Biochemist: The target is a DUF3592 domain-containing protein from Prevotella: MKIERKMISYCALLAYLTIPIYHMWKDNKISETPSVTLGVVDNLYYAHYLPYFSYTYKVNGKRFKGSEKRFGRFGLLKKGDTIIVNYDFKSPDISKPYIRK

The starting antibody Fv, numbered sequentially along each chain, is: VH: QVQLVQSGAEVKKPGASVKVSCKASGYTFLDSYLNWVRQAPRQGLEWMGMIIPDVGLTRYAQKFKDRVTMTRDTSTSTVYMELSSLRSEDTAVYYCARDPVYSVGSRGLDYWGQGTLVTVSS VL: DIVMTQTPLSLSVTPGQPASISCRSSESLLEGDDNSLLYWYLHKPGQPPQLLIYLALDRFSGVPDRFSGSGSGTDFTLKISRVEAEDVGVYYCMQHDDGIYTFGGGTKVEIK

Structural biologist: All the structures and binding effects we discuss are computed, not measured.

Biochemist: Heavy-chain Leu30, in CDR-H1, rests against target Arg100 and hydrogen-bonds to it through the backbone. Give me a call on Leu30Asp: keep, cut, or indifferent?

Structural biologist: Cut; predicted binding worsens sharply, and the antibody can no longer be placed reliably. An acid beside arginine sounds attractive, but leucine's nonpolar packing may matter more here.

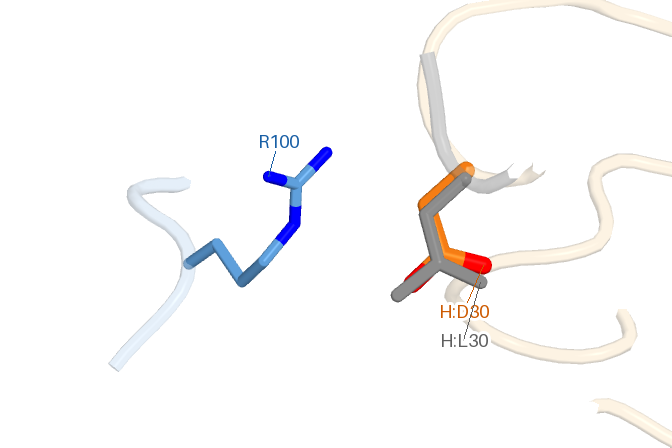
Heavy-chain Leu30Asp is overlaid on the earlier pose near target Arg100, with the old side chain gray, the new one orange and target residues blue. Throughout, dashed lines are the polar contacts of just the one model drawn; a bond that most other predictions lack is treated as absent in the text.

Biochemist: Heavy-chain Asp31, next door, forms a salt bridge with target Arg100. Which direction does binding move with Asp31Ser?

Structural biologist: Steeply downward in the prediction, with no dependable pose. Serine is uncharged, so losing the salt bridge is the likely cause.

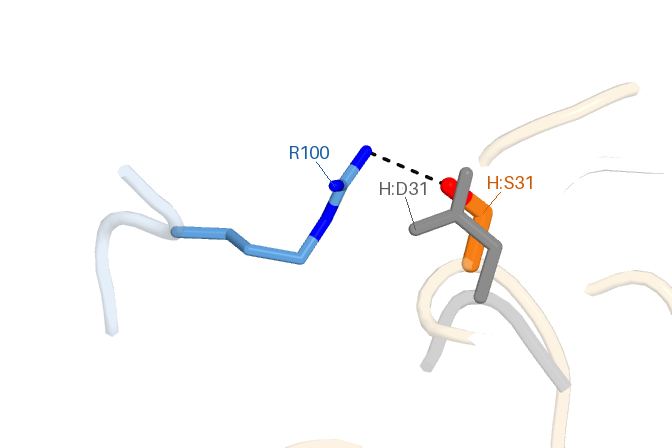
Heavy-chain Asp31Ser is shown with target Arg100.

Biochemist: Light-chain Glu31, in CDR-L1, only grazes target Val40 and Gly80. What does Glu31Tyr do to binding?

Structural biologist: It strengthens predicted binding and enters the working design. Tyrosine lies against target Val40, Val41, Asp42 and Gly80, where a ring probably fits better than a negative charge. Elsewhere, heavy-chain Tyr102 meets target Ile83 and light-chain Asp34 pairs with target Lys79, although heavy-chain Arg107 approaches the similarly charged target Lys78.

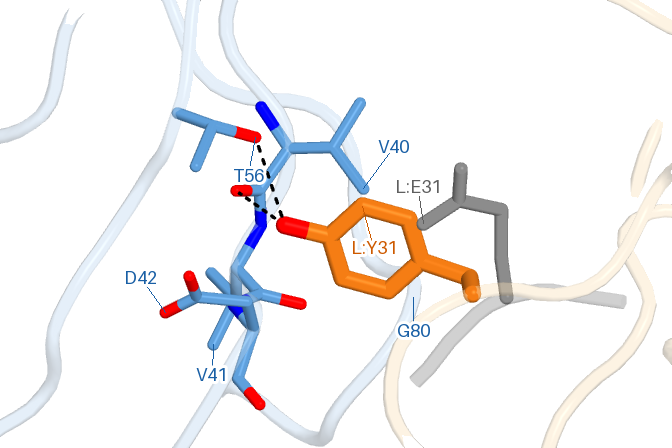
Light-chain Glu31Tyr is shown with target Val40, Val41, Asp42, Thr56 and Gly80.

Biochemist: Heavy-chain Ser103, in CDR-H3, brushes target Leu76. Might you tell me if Ser103Phe makes this a weaker binder?

Structural biologist: Not weaker, just about equivalent as modelled, so serine stays. The ring only skims target Arg73 and Leu76, apparently adding little. Heavy-chain Leu30 gains a backbone hydrogen bond to target Arg100, while heavy-chain Tyr102 loses contact with target Phe74 and the Ile84 backbone.

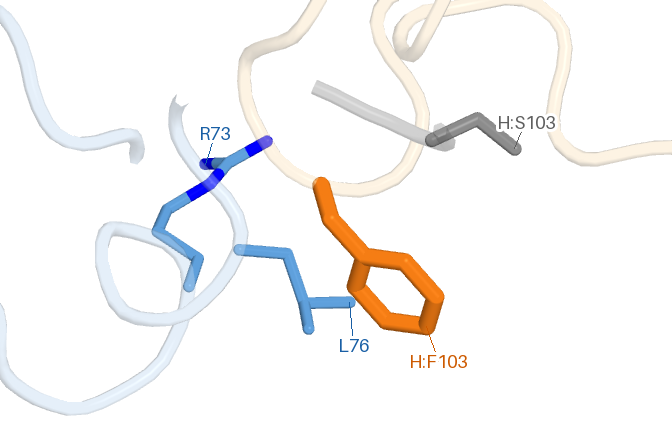
Heavy-chain Ser103Phe is shown with target Arg73 and Leu76.

Biochemist: Heavy-chain Arg59, in CDR-H2, hydrogen-bonds to target Thr37, while light-chain Asp97, in CDR-L3, has no consistent partner. Is binding better after Arg59Ala + Asp97Gln, or not?

Structural biologist: Not. It's predicted to be much worse, with no trustworthy pose. Alanine cannot make that side-chain hydrogen bond, but either change could be responsible.

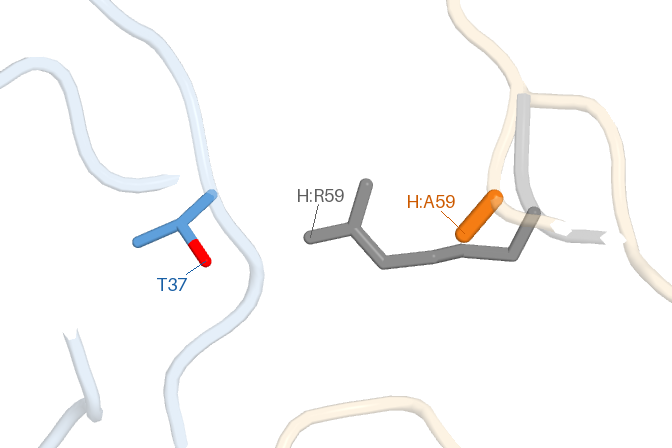
Heavy-chain Arg59Ala is shown with target Thr37.

Biochemist: In the working design, heavy-chain Asp31 pairs with both target Arg73 and Arg100. Your call on Asp31Thr: keep, cut, or indifferent?

Structural biologist: Cut; computed binding worsens greatly, and the placement becomes uncertain. Threonine fares like serine, suggesting that a hydroxyl cannot replace a carboxylate beside these arginines.

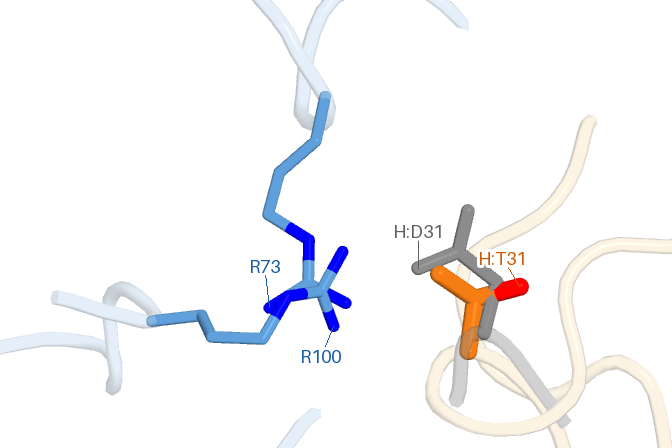
Heavy-chain Asp31Thr is overlaid on the earlier pose near target Arg73 and Arg100.

Biochemist: In CDR-H2, heavy-chain Val55 contacts target Ile84 and Tyr98, and heavy-chain Leu57 contacts target Val36 and Thr37. Which direction does binding move with Val55Ser + Leu57Gln?

Structural biologist: Far downward, by prediction, and no convincing complex emerges. Polar side chains probably suit this largely hydrophobic patch poorly, though this round cannot separate their effects.

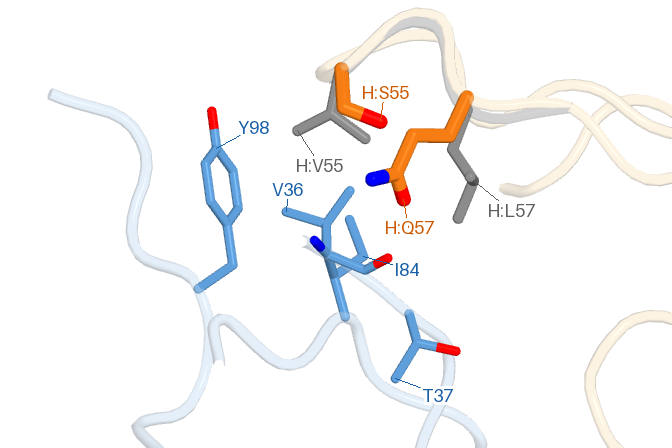
Heavy-chain Val55Ser + Leu57Gln is overlaid on the earlier pose near target Val36, Thr37, Ile84 and Tyr98.

Biochemist: Heavy-chain Leu57 still sits on target Val36 and Thr37, and light-chain Tyr31 covers target Val40, Val41, Asp42 and Gly80. What does Leu57Glu + Tyr31Asp do to binding?

Structural biologist: It severely weakens predicted binding and leaves the pose unresolved. Both changes put acids where uncharged side chains pack, and target Asp42 might repel the new aspartate. Either or both could be costly.

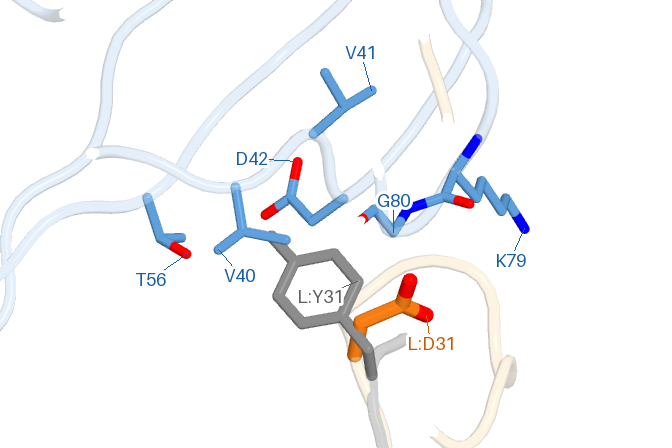
Light-chain Tyr31Asp is overlaid on the earlier pose near target Val40, Val41, Asp42 and Gly80.

Biochemist: Heavy-chain Asp31 bridges target Arg73 and Arg100, and heavy-chain Ser106, in CDR-H3, makes a backbone hydrogen bond to target Asp81. I wonder whether Asp31Glu + Ser106Tyr makes a weaker binder.

Structural biologist: Yes, a far weaker one in the prediction, without a reliable pose. Glutamate keeps the charge but may reach too far, or tyrosine may crowd the loop against the target.

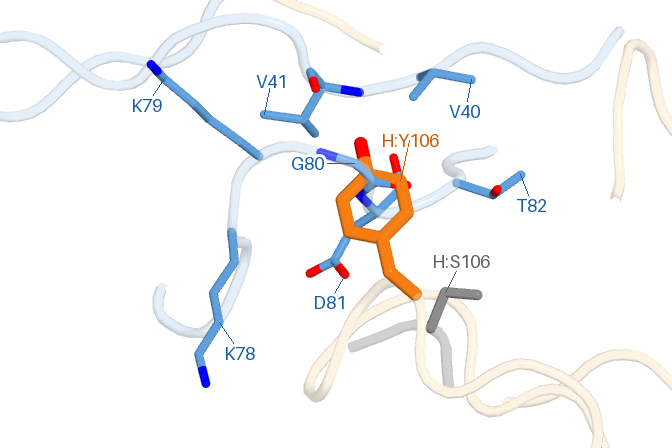
Heavy-chain Ser106Tyr is overlaid on the earlier pose near target Val40, Val41 and Lys78 through Thr82.

Biochemist: Heavy-chain Val101, in CDR-H3, just reaches target Thr82. Is binding better after Val101Leu, or not?

Structural biologist: Better, yes, as computed, and the working design takes it. Leucine lies along target Thr82, Ile83 and Ile84, plausibly filling space that valine leaves open. Heavy-chain Tyr102 gains a backbone-to-backbone hydrogen bond with target Thr82, and light-chain Asp98 meets target Lys58. Heavy-chain Arg107 moves clear of target Lys78, though light-chain Asp34 loses its salt bridge.

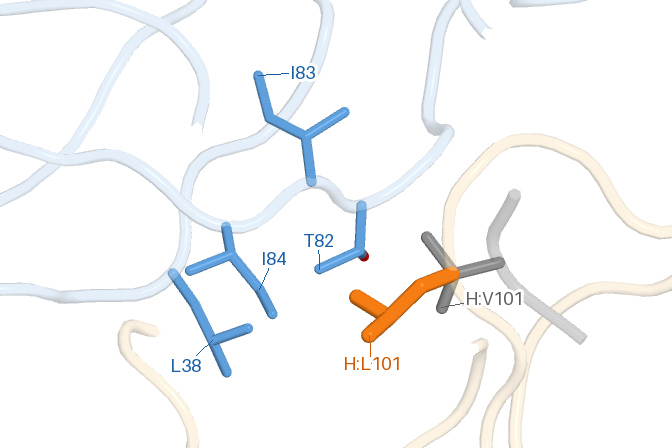
Heavy-chain Val101Leu is shown with target Leu38, Thr82, Ile83 and Ile84.

Biochemist: Heavy-chain Tyr33, in CDR-H1, contacts target Leu38 and Thr82. Heavy-chain Tyr102, besides that backbone bond, contacts target Arg73, Phe74 and Ile83. Give me a call on Tyr33Glu + Tyr102Ser: keep, cut, or indifferent?

Structural biologist: Indifferent; predicted binding is roughly flat, and both tyrosines stay. Glutamate only brushes target Leu38, and serine retains just the backbone bond to target Thr82. The contacts don't explain why losing so much packing costs so little.

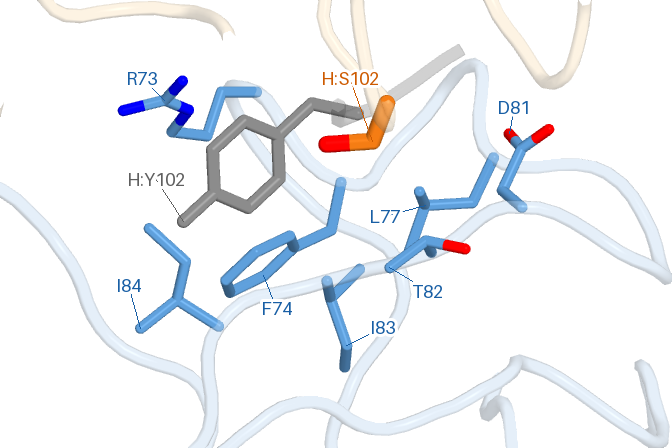
Heavy-chain Tyr102Ser is shown with target Arg73, Phe74, Thr82 and Ile83.

Biochemist: Heavy-chain Arg59 hydrogen-bonds to target Thr37. Which direction does binding move with Arg59Lys?

Structural biologist: Nowhere much; modelled binding stays level, and arginine remains. Lysine touches target Thr37 only lightly, while heavy-chain Leu57 settles against target Val36. The hydrogen bond seems dispensable, at least when a long, positive side chain is retained.

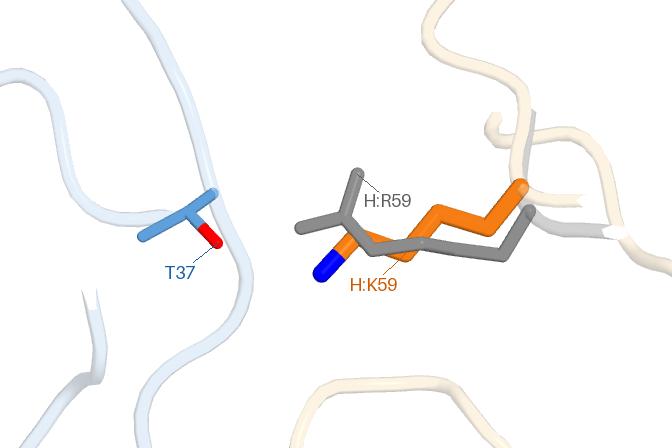
Heavy-chain Arg59Lys is shown with target Thr37.

Biochemist: In the working design, heavy-chain Leu57 now only skims target Val36 and Thr37. What does Leu57Thr do to binding?

Structural biologist: It weakens predicted binding. Threonine keeps only a faint contact with target Val36. Heavy-chain Ser106 gains contacts with target Asp81 and Thr82, but heavy-chain Arg107 again nears target Lys78. Leucine's longer, nonpolar side chain probably helps even when loosely packed.

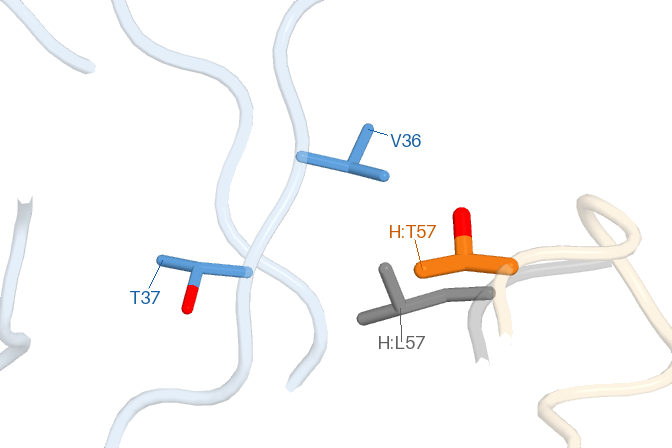
Heavy-chain Leu57Thr is shown with target Val36 and Thr37.

Biochemist: Heavy-chain Val55 nestles among target Val36, Ile84 and Tyr98. Could you tell me if Val55Leu makes a weaker binder?

Structural biologist: Yes, it is predicted to be weaker. Leucine keeps target Ile84 and Tyr98 but loses Val36, and heavy-chain Ile52 comes away from target Leu38 and Ile84. Despite gains elsewhere, the extra bulk seems to disturb a snug fit.

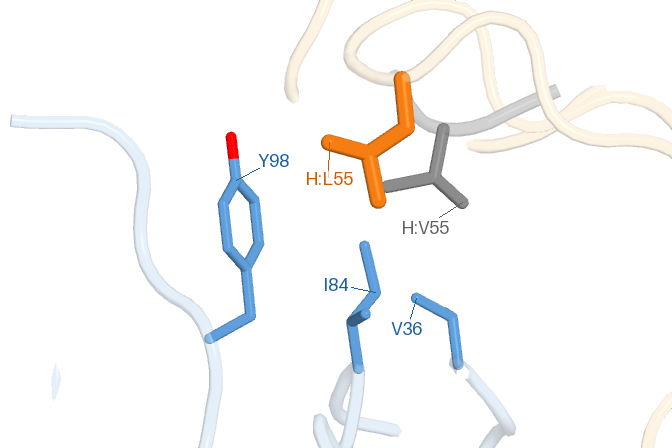
Heavy-chain Val55Leu is shown with target Val36, Ile84 and Tyr98.

Biochemist: Light-chain Leu37, in CDR-L1, leans on target Val40. Is binding better after Leu37His, or not?

Structural biologist: Not. Computed binding is much worse. Histidine finds no lasting contact, and the heavy chain loses its salt bridge to target Arg73 and some packing against Phe74 and Ile83. The leucine's hydrophobic contact may help orient the whole antibody.

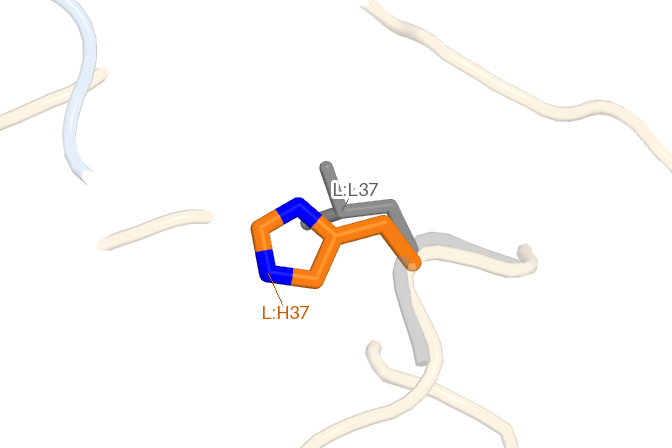
Light-chain Leu37His is shown with the earlier binder overlaid on the new pose.

Biochemist: Heavy-chain Val104, in CDR-H3, has no regular target contact, and light-chain Asn35, in CDR-L1, grazes target Lys79. Your call on Val104Gly + Asn35Phe: keep, cut, or indifferent?

Structural biologist: Keep; predicted binding improves, and both join the working design. Phenylalanine covers target Val40, Asp42, Lys79 and Gly80, while glycine edges up to target Leu76, Lys78 and Asp81. Light-chain Asp34 regains its salt bridge, and light-chain Tyr31 gives up target Lys79 and Gly80. The ring may bury more surface and glycine may let its loop approach, but neither change is assessed alone.

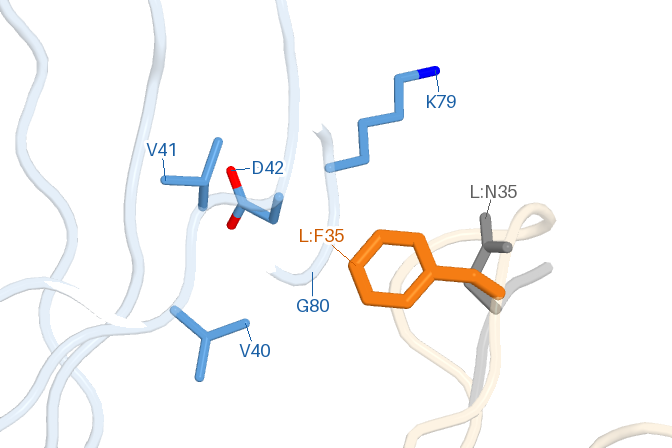
Light-chain Asn35Phe is shown with target Val40, Val41, Asp42, Lys79 and Gly80.

Biochemist: Light-chain Phe35 occupies that patch, and light-chain Asp97 now forms a salt bridge with target Lys58. Which direction does binding move with Phe35Trp + Asp97Ile?

Structural biologist: Sharply downward, as modelled. Tryptophan keeps the ring's contacts and adds target Val41, while isoleucine merely brushes target Arg63. Losing the acid may hurt, although light-chain Asp98 takes over the salt bridge, or tryptophan may be too bulky. The contacts don't settle it.

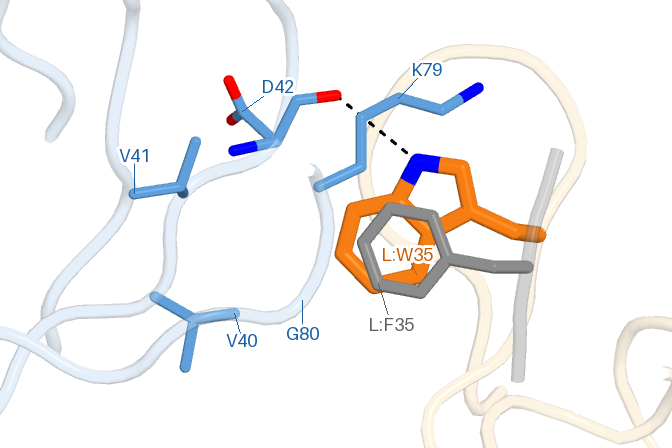
Light-chain Phe35Trp is shown with target Val40, Val41, Asp42, Lys79 and Gly80.

Biochemist: Which design ranks highest overall?

Structural biologist: The one carrying heavy-chain Val101Leu + Val104Gly and light-chain Glu31Tyr + Asn35Phe, predicted to bind far better than the start: VH: QVQLVQSGAEVKKPGASVKVSCKASGYTFLDSYLNWVRQAPRQGLEWMGMIIPDVGLTRYAQKFKDRVTMTRDTSTSTVYMELSSLRSEDTAVYYCARDPLYSGGSRGLDYWGQGTLVTVSS VL: DIVMTQTPLSLSVTPGQPASISCRSSESLLYGDDFSLLYWYLHKPGQPPQLLIYLALDRFSGVPDRFSGSGSGTDFTLKISRVEAEDVGVYYCMQHDDGIYTFGGGTKVEIK

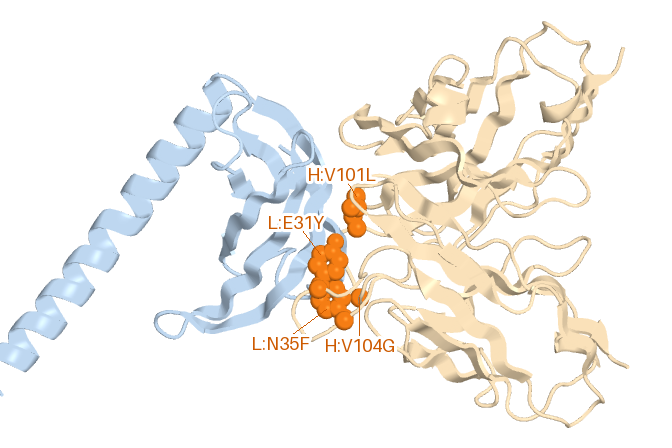
The whole final complex shows the target in pale blue and the binder in pale orange, with side chains that differ from the start as orange spheres.

Biochemist: What does this target want from a binder?

Structural biologist: The predictions favor hydrophobic packing across its strands, flanked by acids that meet its basic residues. On the heavy chain, that means Leu30 and Asp31 by target Arg100, compact Val55 and longer Leu57 around target Val36 and Thr37, and Leu101 along target Thr82 to Ile84. Heavy-chain Ile52 and Asp54 also sit in the modelled interface, but are never varied.

On the light chain, they favor Tyr31 and Leu37 against target Val40, joined there by Phe35, whose support comes only in combination with heavy-chain Gly104. Light-chain Asp34 and Asp97 pair with target Lys79 and Lys58, though their separate worth is unknown.

They disfavor removing the charge at heavy-chain 31, enlarging heavy-chain 55, and putting polar or charged residues in place of the leucines at heavy-chain 30 and 57 or light-chain 37. The heavy chain appears to tolerate lysine at 59, phenylalanine at 103 and the paired loss of its tyrosines at 33 and 102, so a visible contact is not always a necessary one.